Side-chain substitutions in a minibinder against a Bacteroidota alpha-L-fucosidase

The starting design was a 64-residue minibinder, modelled with its two strands paired along either side of a strand from a Bacteroidota alpha-L-fucosidase. All structures and outcomes described here are computed predictions, and none comes from an experiment.

Target sequence, possibly one domain of the enzyme: KPNDKMKSLKQCLQTLVKTAGGNGNLLFNVGPMANGQIEERQVLRLKEMGDWLKLYGESIYGTHGGPFAPNEVYAATRKGNKLYIHVFERKGGTLILPALPAVKVRKAYFLKGSKTGWSQDNKGIVMLELPEVLPNADASVIVLELNSSADGIPVIS

Starting binder sequence: VRSSEEVARLAERRLREILGAGVPRVPPNGDDPPRLVVAVGDPLPAELRAFARERRATTFDLDD

The binder's first strand, around V37 and A39, and its second, around T58 and F60, made backbone hydrogen bonds with the target's N25 to V30 segment. Its first helix laid L15, I18 and L19 against a hydrophobic patch formed by target I38, V43 and L46, while its tail ran beside target K5 to K7. Each round altered the best design so far, called the reference. Residues belong to the binder unless identified as the target's.

Round 1 tested F60->L in the second strand, where the phenylalanine lay against target K7, C12, T15, L26 and F28. Relative to the reference, the substitution seemed to leave predicted complex formation unaffected, and it was not kept. Leucine no longer reached target L26 but held the other contacts, suggesting that this pocket did not require an aromatic ring.

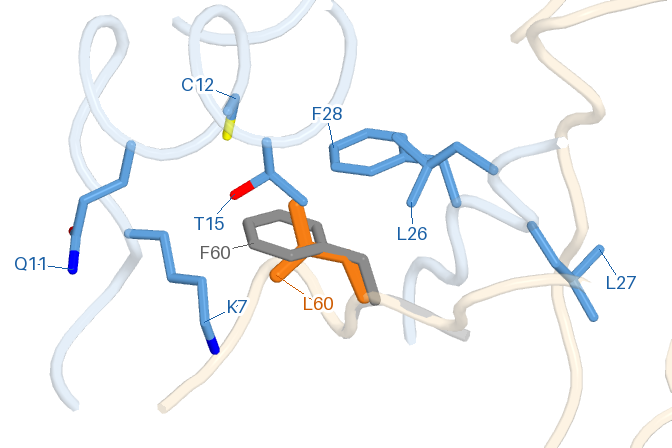
F60->L beside target K7, C12, T15, L26 and F28, with the old side chain gray, the new one orange and target residues blue. Here and below, any dashes link polar atoms that lie close in one sampled model; a bond that most other predictions lack is treated as absent in the text.

Round 2 introduced L48->Y in the second helix, where the leucine only grazed target L27. The substitution was predicted to strengthen binding, and this design became the reference. Tyrosine touched the same residue just as lightly, so the contacts did not explain the gain.

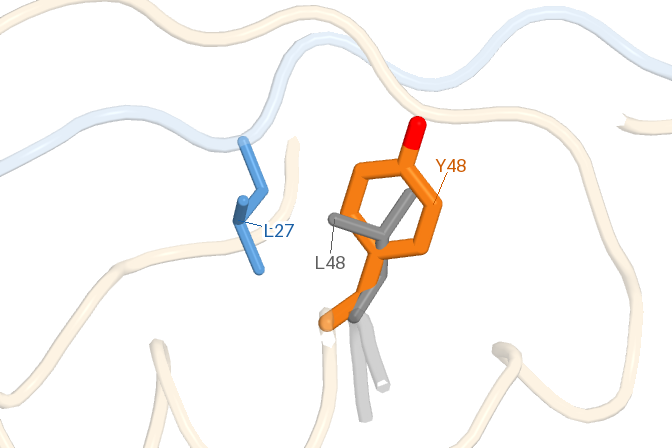
L48->Y near target L27.

Round 3 made D63->N in the tail, where the aspartate hydrogen-bonded to target Q42. The edit was neutral for modelled binding and was set aside. Asparagine kept that bond and also rested against target D4 and M6. Removing a negative charge near the target's acidic D4 was apparently not enough to help.

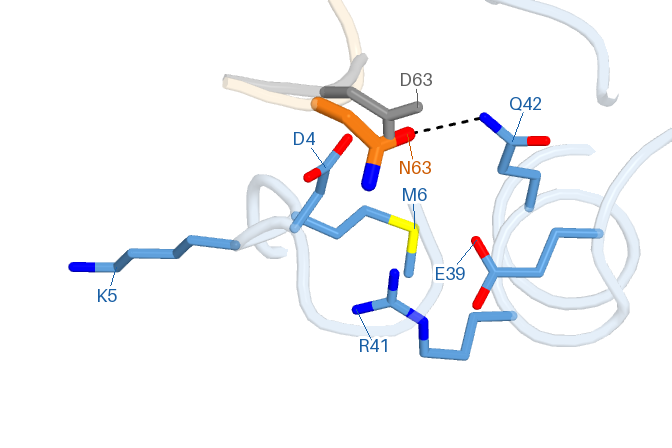
D63->N among target D4, M6 and Q42.

Round 4 combined R14->Q + R35->N + F51->D. R14 had touched target I38, and F51 had covered target N25 and L27. R35 had lain against target A20 and I60 while hydrogen-bonding to target N23, G24 and T63. Predicted binding fell steeply, and the set was discarded. No reliable bound arrangement emerged. Shortening the well-connected arginine or replacing the ring with a charge could have been responsible, but the effects could not be separated.

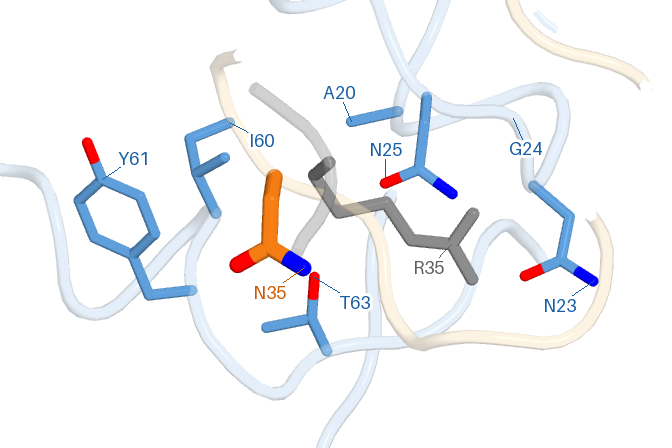
R35->N with target A20, N23, G24, I60 and T63.

Round 5 tested L62->D, at a tail leucine nestled among target M6, F28, V30, Q42 and L46. Computed binding moved sharply downward, and the reference stood. The model could not place this binder with confidence. A carboxylate is costly to strip of water, and this largely nonpolar pocket probably offered little in return.

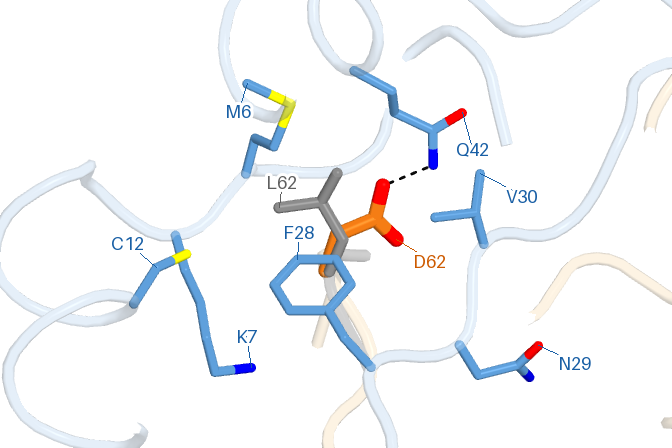
L62->D among target M6, F28, V30 and Q42.

Round 6 made P34->T in the loop before the first strand, where the proline rested on target N25. Predicted affinity stood about level with that of the reference, which was retained. Threonine merely brushed target N25, I60 and Y61, so the proline's contact and rigidity appeared dispensable.

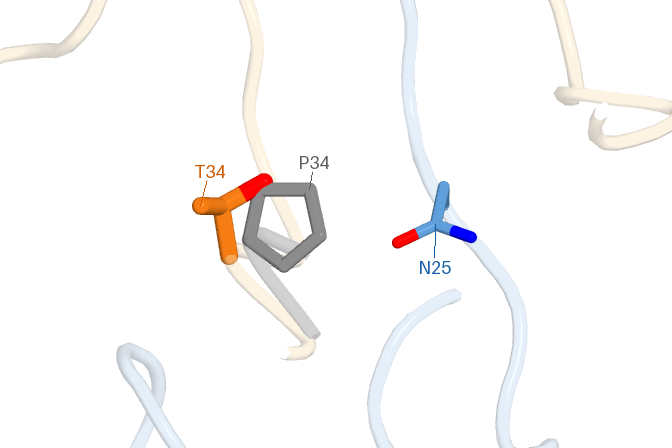
P34->T beside target N25.

Round 7 returned to the aspartate that hydrogen-bonded to target Q42, with D63->L. The substitution seemed to favor complex formation in the model and was carried forward. Leucine gave up the hydrogen bond and packed against target D4, M6 and Q42, while A11 gained a backbone bond to target G36. Since asparagine had also removed the charge without benefit, the advantage probably came from nonpolar surface beside the target's methionine.

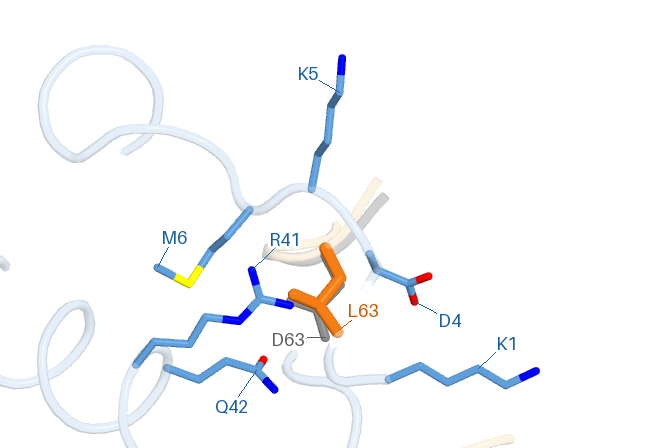
D63->L among target D4, M6 and Q42.

Round 8 introduced A21->P in the loop after the first helix, where the alanine had no persistent contact with the target. Binding was predicted to strengthen, and the proline entered the reference. It made no lasting contact either. Proline restricts the backbone and may have steadied the loop, although the interface itself offered no explanation.

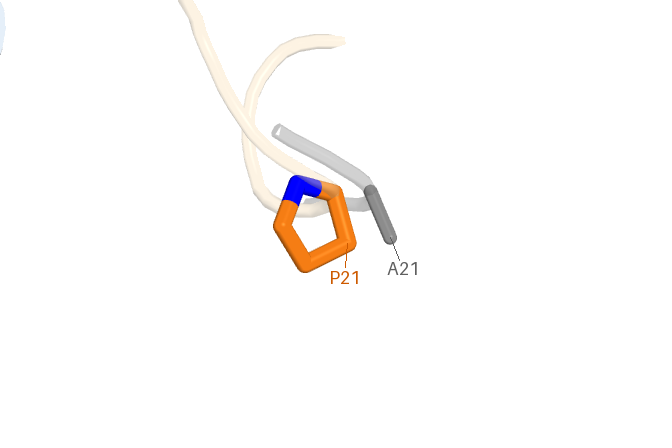
A21->P, with no target residue close enough to be drawn.

Round 9 combined R14->Q + R25->T + F60->L. R14 had touched target I38, R25 had no regular partner, and F60 had filled the pocket by target C12, T15 and F28. The set was an upgrade to modelled binding, and all three substitutions were kept. Q14 still touched target I38 and now hydrogen-bonded to its backbone, T25 stayed clear of the target, and L60 packed against target K7, T15 and F28. The new bond was a plausible contributor, as F60->L alone had been neutral, but no single substitution could be credited. The result also made R14->Q a less likely cause of the loss in round 4.

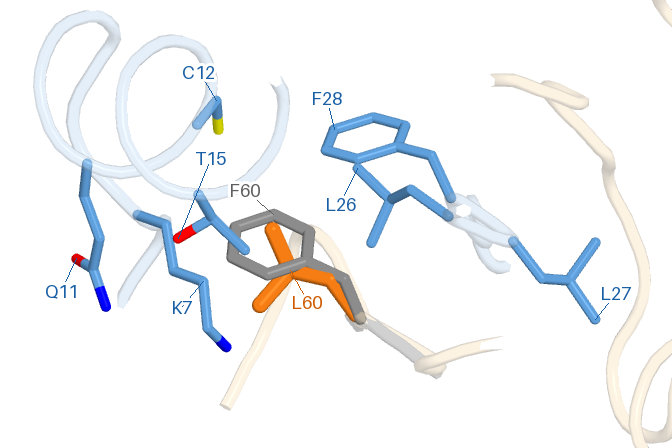
F60->L beside target K7, T15 and F28.

Round 10 tested V37->F in the first strand, where the valine packed against target L27 and paired through its backbone with target L26 and F28. Predicted binding dropped far, and the valine stayed. Phenylalanine preserved the pairing and also reached target N25, but V23 and P24 lost their contacts with target L53 and Y61. The ring may have been too bulky, displacing the adjacent loop, and it also lacked valine's strand-favoring beta branch.

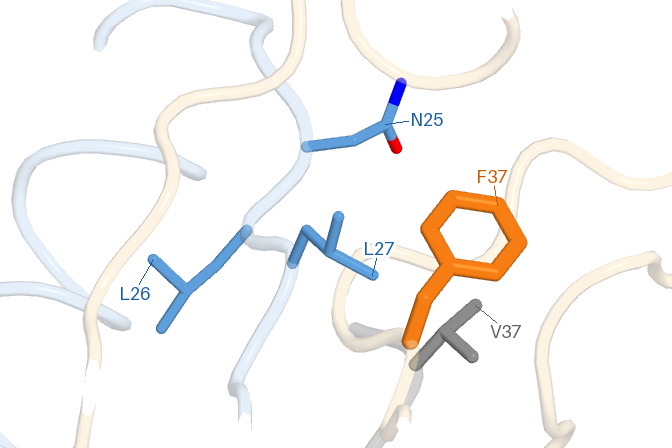
V37->F against target N25, L26 and L27.

Round 11 made P33->V, at a loop proline that only skimmed target N25, G62, T63 and H64. Computed binding moved downward, and the substitution was dropped. Valine formed a backbone hydrogen bond with target G62, while P34 lost touch with target N25. A nonpolar branched side chain perhaps suited these polar surroundings poorly.

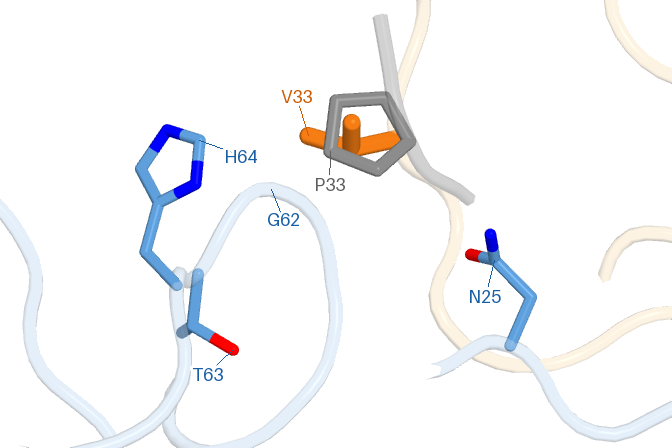
P33->V near target N25, G62, T63 and H64.

Round 12 replaced the same lightly engaged proline through P33->N. Predicted affinity stood above that of the reference, and this design took its place. Asparagine lay against target N25 and hydrogen-bonded to it. The contact between P34 and target N25 was lost here too, so the difference from valine probably lay in the amide finding a polar partner.

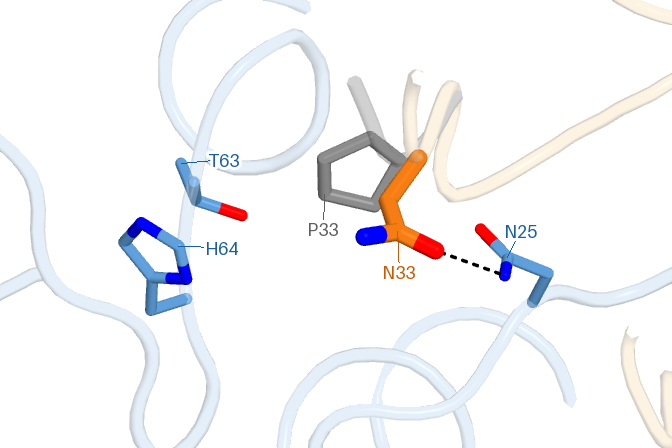
P33->N near target N25, T63 and H64.

Round 13 tested F51->Q in the second helix, where the ring rested on target N25. The substitution seemed to disfavor complex formation strongly in the model and was rejected. Glutamine found no stable partner, and V23 and P24 again parted from target L53 and Y61. A large hydrophobic residue here may have supported both the interface and the binder's own fold, which would also fit the loss seen when F51->D was among the edits.

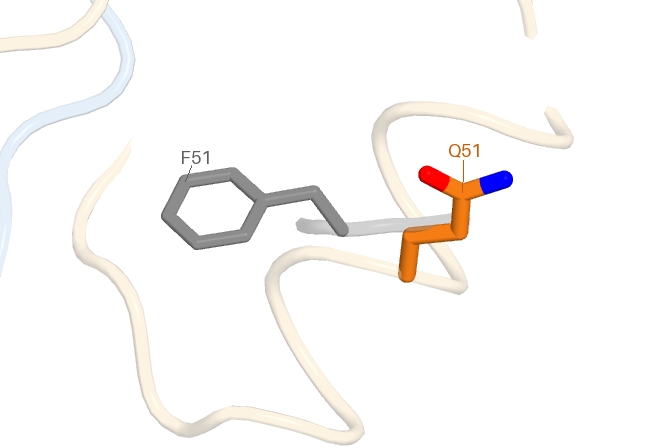
F51->Q, with the old binder laid onto the new pose and no target residue close enough to be drawn.

Round 14 combined L10->A + V37->Y + G41->P. L10 had covered target G36, V37 had packed against target L27, and the backbone of G41 had hydrogen-bonded to target N29 and V30. Binding was predicted to weaken greatly, and none of the three was kept. A10 no longer reached the target, and Y37 touched target N25 in place of L27. P41, which has no amide hydrogen, touched target N29 without the glycine's hydrogen bonds. The result echoed V37->F, but any of these changes could have contributed.

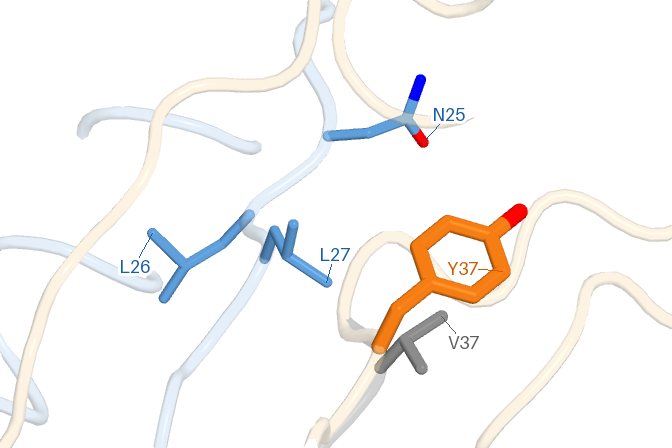
V37->Y against target N25, L26 and L27.

Round 15 revisited the phenylalanine resting on target N25, with F51->W. The edit was neutral for modelled binding, so the reference was unchanged. Tryptophan covered target N25 and L27, although V7 and A11 lost contacts with the target's P32 to G36 loop. Read alongside glutamine, this suggested that the position favored a large aromatic side chain, with no net benefit from extra size.

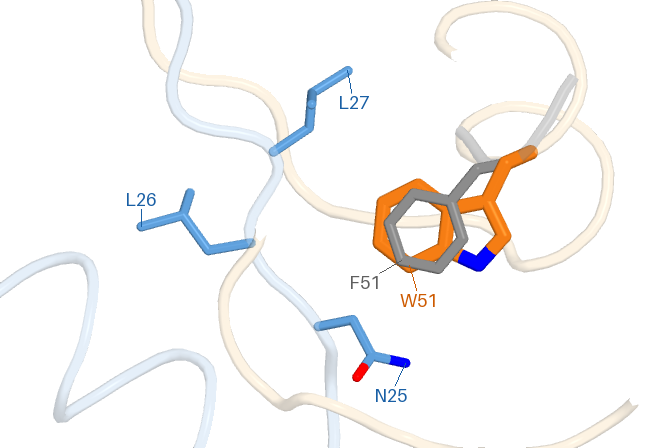
F51->W beside target N25 and L27.

Round 16 combined V7->I + L10->T + V23->L. V7 had touched target P32 and A34, L10 target G36, and V23 target L53. Predicted binding fell a long way, and the set was discarded. All three replacements kept those partners, and L23 also reached target G50, but N33, L36 and V40 lost packing against target N25, L53 and I38, respectively. Threonine's poor helix propensity or crowding by the larger residues might have disturbed the fit, though neither was tested alone.

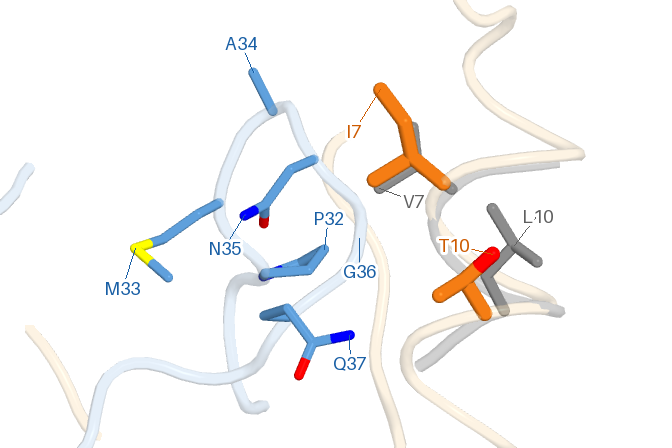
V7->I + L10->T along the target's P32 to Q37 loop.

The best design overall was that of round 12, which carried R14->Q + A21->P + R25->T + P33->N + L48->Y + F60->L + D63->L. It had a confidently modelled interface and was predicted to bind far better than the starting design.

Final binder sequence: VRSSEEVARLAERQLREILGPGVPTVPPNGDDNPRLVVAVGDPLPAEYRAFARERRATTLDLLD

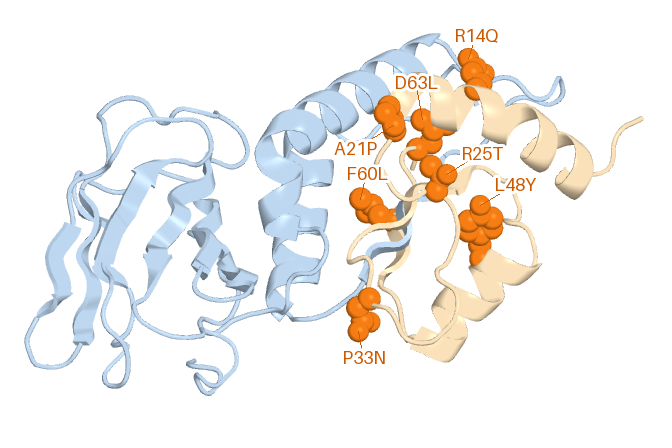
The final complex, with the target pale blue, the binder pale orange and the side chains that differ from the start shown as orange spheres.

For this target, the predictions favor a binder that pairs with both sides of the N25 to V30 segment and covers the neighboring hydrophobic surfaces. They support a compact valine at 37, an aromatic residue at 51, either leucine or phenylalanine at 60, and leucines at 62 and 63 beside target M6. At the polar margin they favor asparagine at 33 facing target N25 and, less certainly, glutamine at 14 facing the backbone of target I38. Tyrosine at 48 and proline at 21 also helped, for reasons the contacts left open. R35, L10 and G41 were altered only in combinations that fared badly and seem prudent to retain, while the helix contacts of L15, I18 and L19 went untested. The predictions argue against an acidic residue at 62, a ring at 37, a small polar residue at 51 and valine at 33.